Engineer: The target is an HTH marR-type domain-containing protein from Secundilactobacillus, or possibly one domain of it, and the binder is a 65-residue minibinder.

Target sequence: MEQDQITTIRQFNREYVQLLGVLDRRVFDTELPFPEARILLMIFEQQSIRPIDVAAALSVDKGYVSRLIRQLEAKQFVKKVPSAQDGRSKLLQLTSAGVALAQQIDADSNAQITQLFDPLTVEDKKAALQAIKTLQQLLLK

Starting binder: QPYDYSREELERRADEVVDEFFRRYGMDIDDPGAAGFRRELREKAMALLRLAGSVSPSLLATVAR

Co-folded model of the target and the binder:
Amino acid sequence: MEQDQITTIRQFNREYVQLLGVLDRRVFDTELPFPEARILLMIFEQQSIRPIDVAAALSVDKGYVSRLIRQLEAKQFVKKVPSAQDGRSKLLQLTSAGVALAQQIDADSNAQITQLFDPLTVEDKKAALQAIKTLQQLLLK
Amino acid sequence: QPYDYSREELERRADEVVDEFFRRYGMDIDDPGAAGFRRELREKAMALLRLAGSVSPSLLATVAR
Repeated sequence: MEQDQITTIRQFNREYVQLLGVLDRRVFDTELPFPEARILLMIFEQQSIRPIDVAAALSVDKGYVSRLIRQLEAKQFVKKVPSAQDGRSKLLQLTSAGVALAQQIDADSNAQITQLFDPLTVEDKKAALQAIKTLQQLLLK
Repeated sequence: QPYDYSREELERRADEVVDEFFRRYGMDIDDPGAAGFRRELREKAMALLRLAGSVSPSLLATVAR
């Protein structure tokens, strides 16, 4: 690659990463500390998950994960239910309040993306999306 | 334009941002149970400092999500 091309890519990386930080600025200003919100969203996406799988996915101490789960249970966002596959283990699921909070966080993220693209024409939105898909296909398989 | 921080300077700046992250996002900086998460954030903060020359707690939260 030529130097000008390398410089262009590095500049895009810096500017786009800063843009992402601005887009999500308020998403994690929820009533939950960041690691609790992270677990809440993970359970929301998986619908149910074992505590051991949460610890593995986050690459953090199981004792710390257990404390975060207890906080979420105490706040009535998470509950434990028996596993159909292993009656001795429990699965984490969201309560109705937990689902509502996760949906609110998700909606706030979507709104930030929508607001970013609002000034663009329909044609320019399509071009931006196509460029993202192209980068995903070529670099982010 | 790119910041040519020494490894020691990257580590110091990363530690500062991680401390600020803990304060902003309701985490106990002295909690030994968070050591693994602190290490993850520190590694991400160092990568962002090399990539972008600066990092904020909100940008770090975006990357760590």

What is the site like?

Analyst: The target offers hydrophobic side chains such as Val17, Phe28, Phe34, Pro35 and Tyr64, mixed with charged ones such as Asp24, Arg38 and Arg67. A loop including Thr30 to Pro33 leads into the helix carrying Phe34. All structures and binding outcomes here are computed, and none is measured.

Engineer: The first round changes binder Gly26 to Arg, Ser54 to Thr and Arg65 to Ile. Gly26 grazes target Pro33, Ser54 hydrogen-bonds to Gln18, and Arg65 lies against Phe28 and hydrogen-bonds to Ser109. What happens?

Analyst: The set is predicted to strengthen binding and becomes the incumbent, our best design so far. Arg26 hydrogen-bonds to the target's Leu32 backbone and rests on Pro33, while Thr54 makes little contact. Ile65 nestles against target Phe28, Phe34, Arg38 and Leu41, a largely greasy patch that plausibly suits it. No single mutation can take the credit.

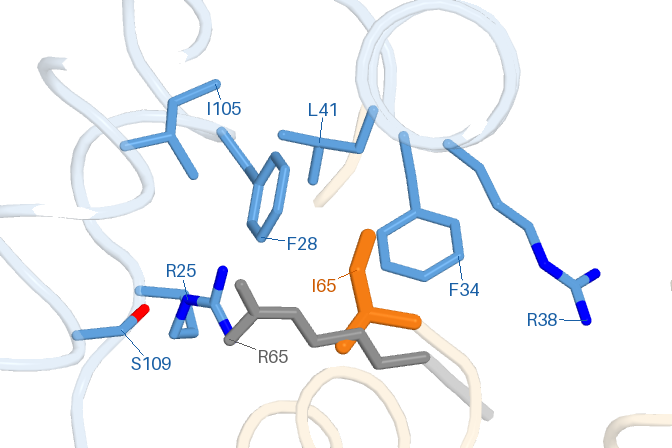
Arg65 to Ile near target Phe28, Phe34, Arg38 and Leu41, with the old side chain gray, the new one orange and target residues blue. These views use one predicted model apiece and draw its polar contacts as dashes; the discussion ignores those that don't recur across predictions.

Engineer: Next come binder Thr54 to Gln and Ser58 to Val. Thr54 only brushes target Val17 and Gln18, and Ser58 brushes Gly21.

Analyst: Predicted binding is about the same, so the incumbent stays. Gln54 remains marginal, and Val58 meets target Asp24, a charged partner that probably offers a hydrophobic side chain little.

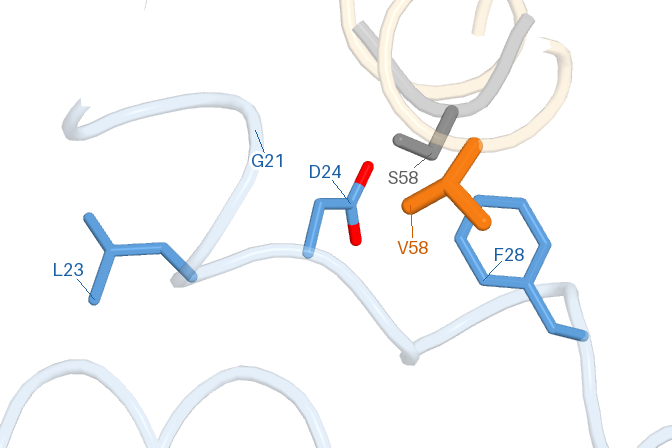
Ser58 to Val, with target Gly21, Leu23, Asp24 and Phe28.

Engineer: What about binder Gln1 to Arg? The glutamine touches target Arg10 and hydrogen-bonds to it.

Analyst: It is expected to make no real difference and is not kept. Arg1 finds no steady partner, which suggests the contact at this chain end is dispensable.

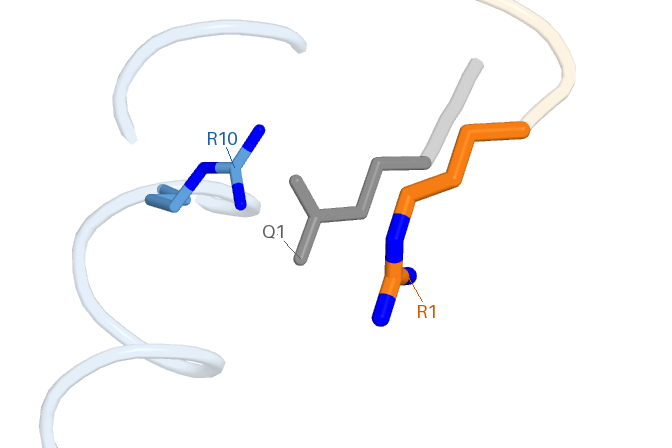
Gln1 to Arg, with target Arg10.

Engineer: Now binder Ala61 to Phe, in the third helix. The alanine sits against target Phe34.

Analyst: This design is expected to be a stronger binder and takes over as incumbent. Phe61 also contacts target Phe34, and a ring can presumably bury more of that aromatic surface than a methyl group can. Elsewhere, binder Tyr3 gains a hydrogen bond to target Arg14, while binder Tyr25 stops packing against Phe34.

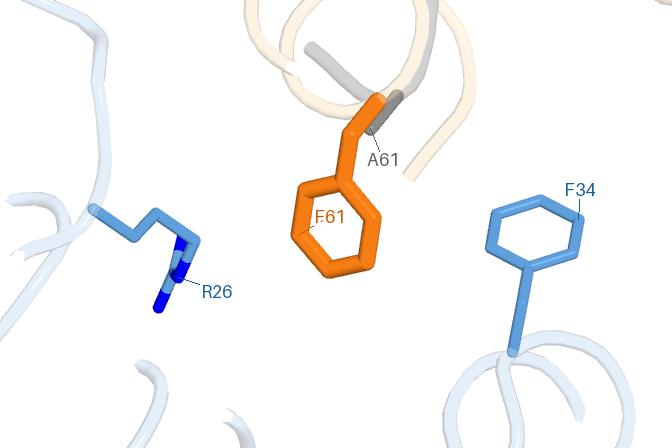
Ala61 to Phe, with target Arg26 and Phe34.

Engineer: In the second helix, binder Glu40 forms a salt bridge with target Arg38. How does Glu40 to Asp fare?

Analyst: It is predicted to weaken binding. Asp40 hydrogen-bonds to target Ser59 instead, and new backbone hydrogen bonds nearby do not make up the difference. The charge is unchanged, so the likely problem is reach: aspartate is one carbon shorter.

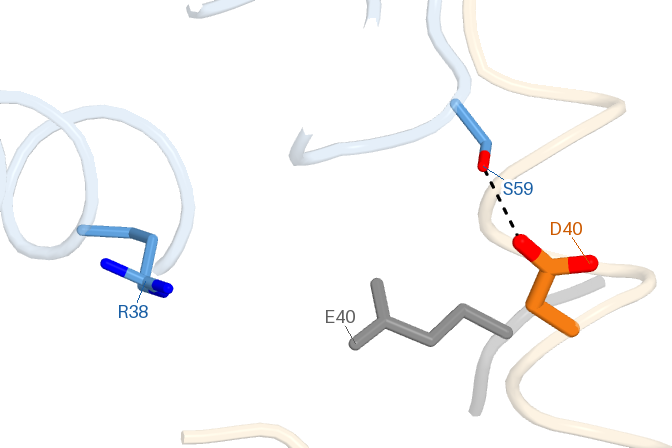
Glu40 to Asp, with target Arg38 and Ser59.

Engineer: This round pairs binder Arg24 to Tyr with Gly36 to Ala. In the incumbent, Arg24 hardly contacts target Asp29, and Gly36 skims Ser59 and Val60.

Analyst: The pair is predicted to bind far worse, and the binder cannot be placed on the target with confidence. There may be no room for a methyl at position 36, or the arginine's charge may matter, but such light contacts do not settle it.

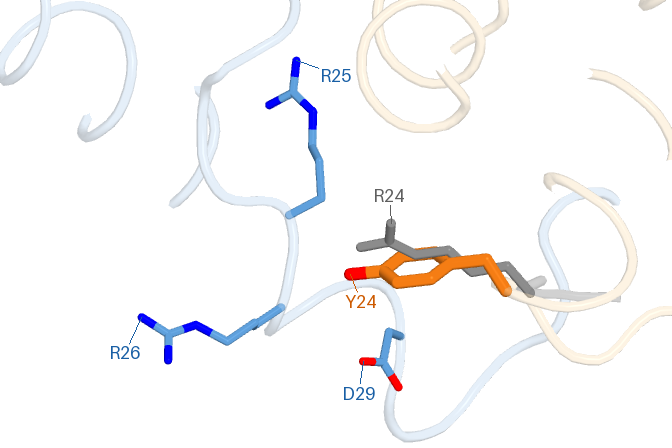
Arg24 to Tyr, with target Arg25, Arg26 and Asp29.

Engineer: Then binder Arg26 to Gly and Gly33 to Asp. Arg26 lies along target Leu32 and Pro33, bonding to the Leu32 backbone. Gly33 lightly touches Val60, Asp61, Tyr64 and Arg67.

Analyst: Together they are expected to hurt. Asp33 gains a salt bridge with target Arg67 and packs against Tyr64, but Gly26 loses the hold on the loop, and binder Met27, Asp31 and Phe37 each give up some packing. Those losses may outweigh the new charge pair.

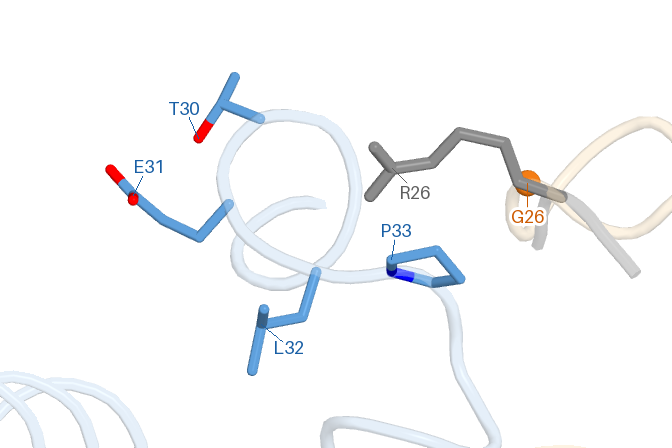
Arg26 to Gly, with target Thr30, Glu31, Leu32 and Pro33.

Engineer: Suppose we take binder Tyr3 to Asp and Arg26 to Ser. Tyr3 leans on target Arg14 and hydrogen-bonds to it, and Arg26 holds the loop as before.

Analyst: The result is expected to be a weaker binder. Asp3 makes no lasting contact, although its charge complements arginine. Ser26 touches target Pro35 and seems too short to reach the Leu32 backbone. Either change could be responsible.

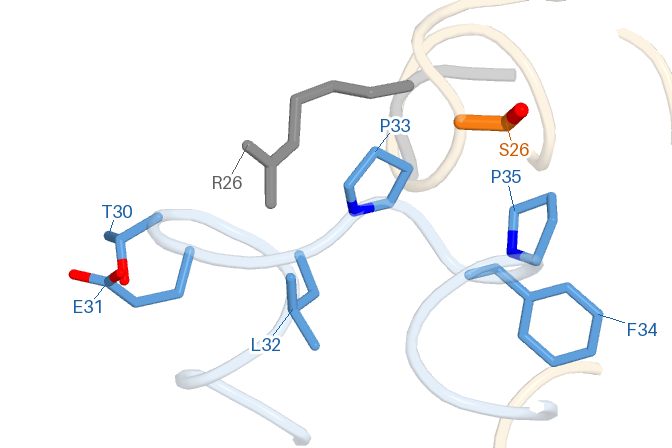
Arg26 to Ser, with the target stretch from Thr30 to Pro35.

Engineer: What of binder Arg26 to Ile with Ile65 to Leu? Arg26 has its loop contacts, and Ile65 now sits against target Phe34, Ala37, Arg38 and Leu41.

Analyst: That combination is predicted to bind worse. Leu65 keeps the same partners. Ile26, whose side chain cannot hydrogen-bond, moves onto target Phe34 and Pro35, and binder Met27 loses both. That makes position 26 the likelier cause, though it is not isolated.

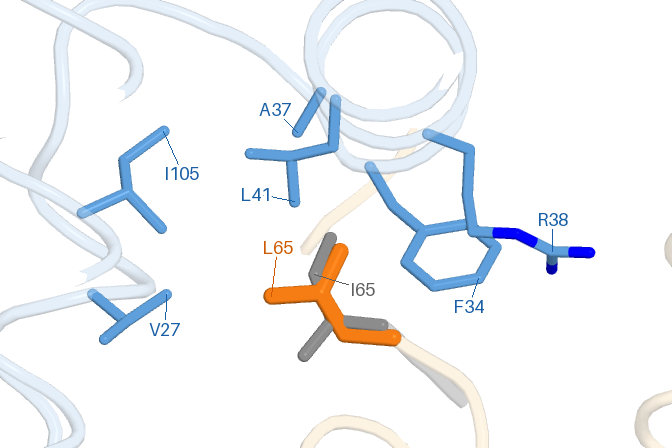
Ile65 to Leu, with target Phe34, Ala37, Arg38 and Leu41.

Engineer: Now binder Phe37 to Trp, Arg39 to Glu and Leu59 to Arg. Phe37 is surrounded by target Phe34, Pro35, Arg38, Val60 and Tyr64. Arg39 grazes Ser59, and Leu59 covers Val17, Leu20 and Gly21.

Analyst: These are predicted to weaken binding greatly. Trp37 reaches target Leu58 and Leu68 but leaves Phe34, and Glu39 has no steady contact. Arg59 forms a salt bridge with target Asp24 while abandoning Val17 and Gly21. Disturbing two hydrophobic patches at once may be the cost.

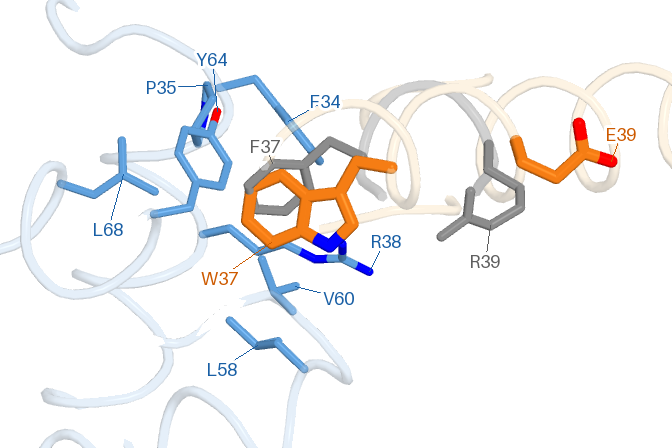
Phe37 to Trp and Arg39 to Glu, with target Phe34, Pro35, Arg38, Val60 and Tyr64.

Engineer: And binder Phe37 to Tyr alone, in that same pocket between target Phe34 and Tyr64?

Analyst: The mutation is expected to hurt. Tyr37 keeps the same neighbours, though binder Ala34 loses touch with target Tyr64. The contacts explain little, but a hydroxyl may be costly to bury in a mostly nonpolar pocket.

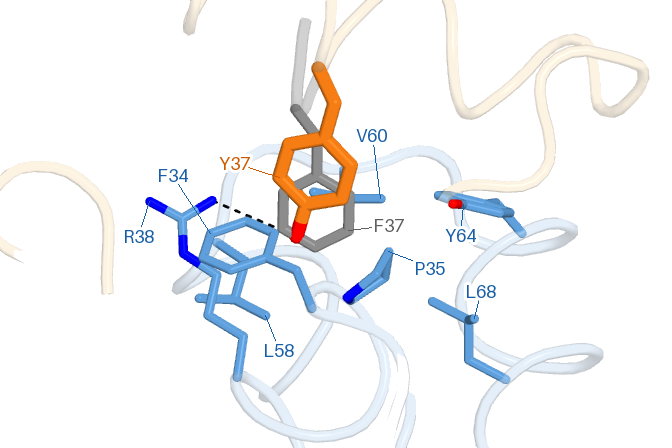
Phe37 to Tyr, with target Phe34, Pro35, Arg38, Val60 and Tyr64.

Engineer: Next are binder Tyr25 to Gly, Arg39 to Tyr and Glu40 to His. Tyr25 shares a backbone hydrogen bond with target Phe34, Arg39 is just within reach of Ser59, and Glu40 pairs with Arg38.

Analyst: This is expected to be a much weaker binder, and its pose shifts. Gly25 keeps the backbone bond, but Tyr39 and His40 have no stable partners, and binder Arg26 loses its bond to target Leu32. The missing salt bridge probably contributes, and glycine may also loosen the first helix.

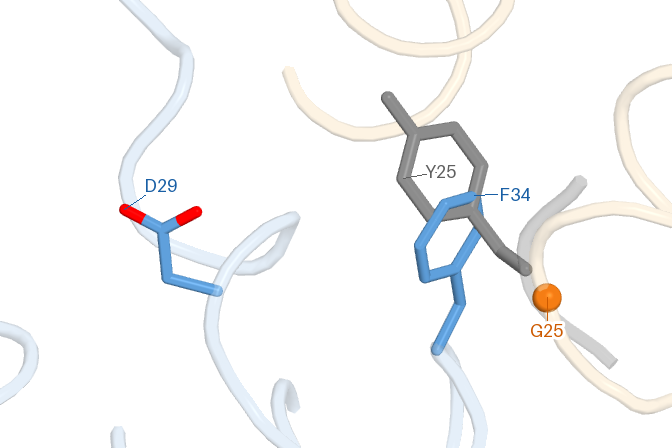
Tyr25 to Gly, with target Asp29 and Phe34.

Engineer: How about binder Tyr3 to Leu and Arg26 to Tyr? The old side chains hydrogen-bond to target Arg14 and the Leu32 backbone, respectively.

Analyst: Weaker binding is predicted. Leu3 only skims target Arg10 and Arg14. Tyr26 lies on target Glu31 and Pro33 without the backbone bond, and binder Phe37 slips off Phe34. Covering the loop may be no substitute for hydrogen-bonding to it.

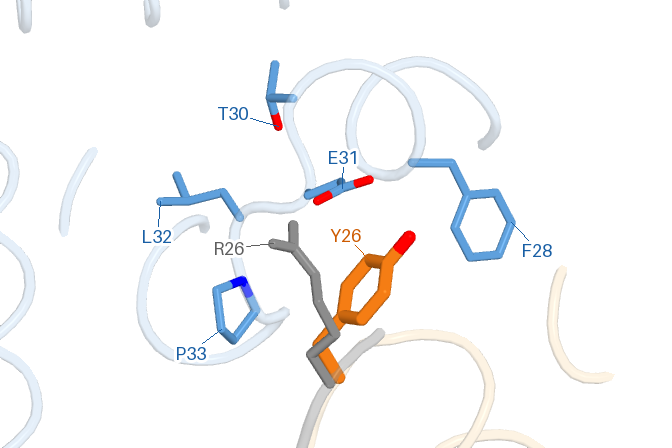
Arg26 to Tyr, with target Phe28 and Thr30 to Pro33.

Engineer: Consider binder Arg26 to Asn, Ala34 to Leu and Thr62 to Ala. Arg26 grips the target loop, Ala34 rests on Tyr64, and Thr62 has a faint contact with Asp24.

Analyst: The design is predicted to bind far worse, with no reliable pose from which to read contacts. Asparagine may be too short for the loop, and leucine may crowd target Tyr64, but both are guesses.

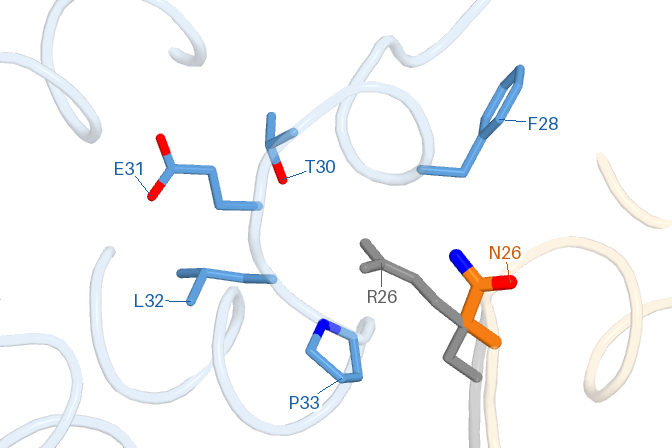
Arg26 to Asn, with target Phe28 and Thr30 to Pro33.

Engineer: Then binder Tyr3 to Thr and Ile29 to Pro. Tyr3 has its packing and hydrogen bond with target Arg14, while Ile29, in a loop, has no regular target contact.

Analyst: The pair is expected to help, and it becomes the incumbent. Thr3 merely brushes target Arg10, and Pro29 stays off the interface, so contacts do not explain the gain. Proline might stiffen the loop carrying binder Arg26 and Asp31. The Arg14 bond appears expendable, which points toward position 26 in the earlier pairs that replaced Tyr3.

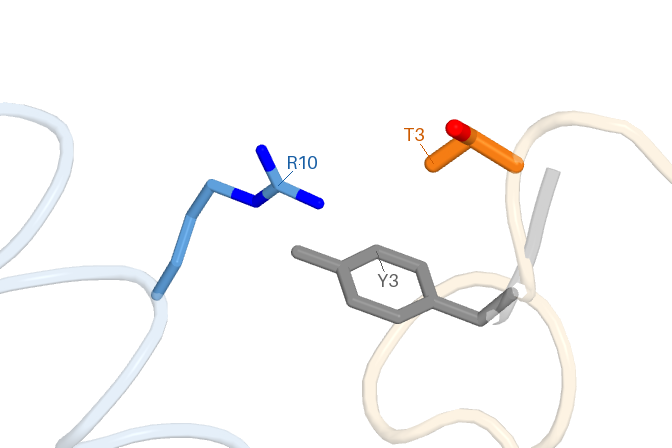
Tyr3 to Thr beside target Arg10, with the old binder laid onto the new pose.

Engineer: What follows from binder Glu40 to His and Leu59 to Val? Glu40 still bridges to target Arg38, and Leu59 spans Val17, Leu20 and Gly21.

Analyst: They are predicted to weaken binding. His40 turns to target Ser59 and the Leu58 backbone, the shorter Val59 misses Leu20, and binder Phe37 loses Arg38. Binder Arg24 gains a salt bridge with target Asp24, but that apparently does not compensate.

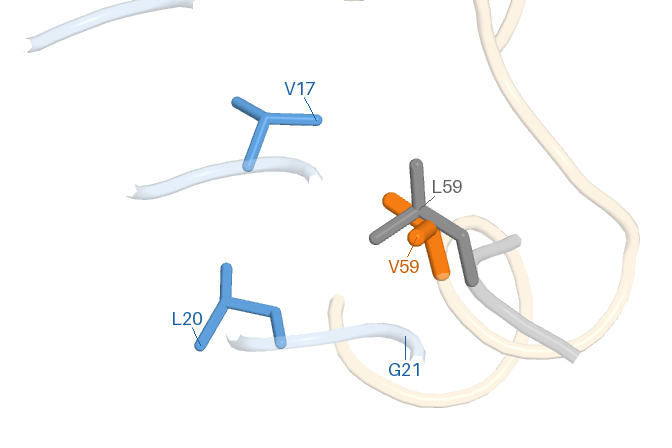
Leu59 to Val, with target Val17, Leu20 and Gly21.

Engineer: Take binder Phe37 to Tyr on this incumbent, where the ring still touches target Phe34, Pro35, Arg38, Val60 and Tyr64.

Analyst: Again it is expected to be a weaker binder. The partners are unchanged, so the contacts give no reason, but the repeat supports the inference that the hydroxyl fits poorly.

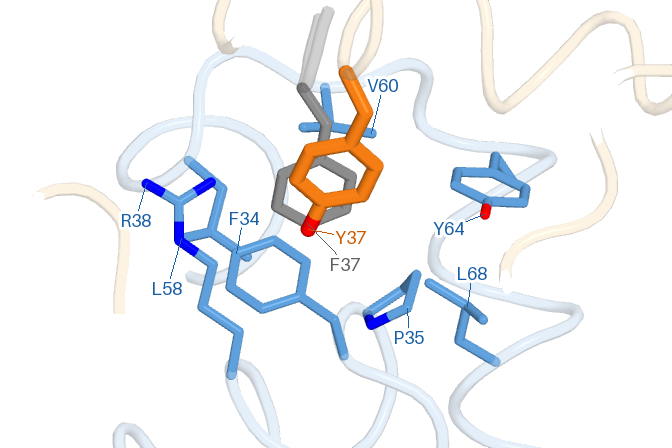
Phe37 to Tyr, with target Phe34, Pro35, Arg38, Val60 and Tyr64.

Engineer: Which design comes out best overall?

Analyst: The one from round fifteen, carrying Tyr3 to Thr, Gly26 to Arg, Ile29 to Pro, Ser54 to Thr, Ala61 to Phe and Arg65 to Ile. It is predicted to bind far better than the start, with a confidently modelled interface.

Final binder: QPTDYSREELERRADEVVDEFFRRYRMDPDDPGAAGFRRELREKAMALLRLAGTVSPSLLFTVAI

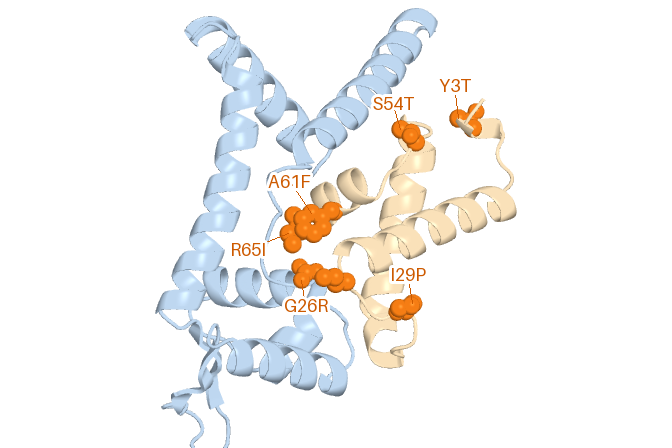
The final complex, with the target pale blue, the binder pale orange and side chains that differ from the start as orange spheres.

Engineer: So what does this target want from a binder?

Analyst: The predictions favor hydrophobic cover around target Phe34, supplied by binder Phe21, Met27, Phe37, Phe61 and Ile65, with the last two also reaching Phe28. Single mutations support phenylalanine over alanine at 61 and over tyrosine at 37. Binder Leu59 covers another patch at target Val17 and Leu20.

Among polar contacts, they favor binder Glu40 reaching target Arg38 and binder Arg26 bonding to the Thr30 and Leu32 backbone, though position 26 never changes alone. Binder Asp31 pairs with target Arg67 but is untested, and the contacts of binder positions 1 and 3 look optional.

The predictions argue against shortening Glu40 or adding a hydroxyl to Phe37. Less certainly, because the evidence comes from combined mutations, they argue against replacing Arg26, shrinking or charging Leu59, and enlarging binder Ala34 or Gly36.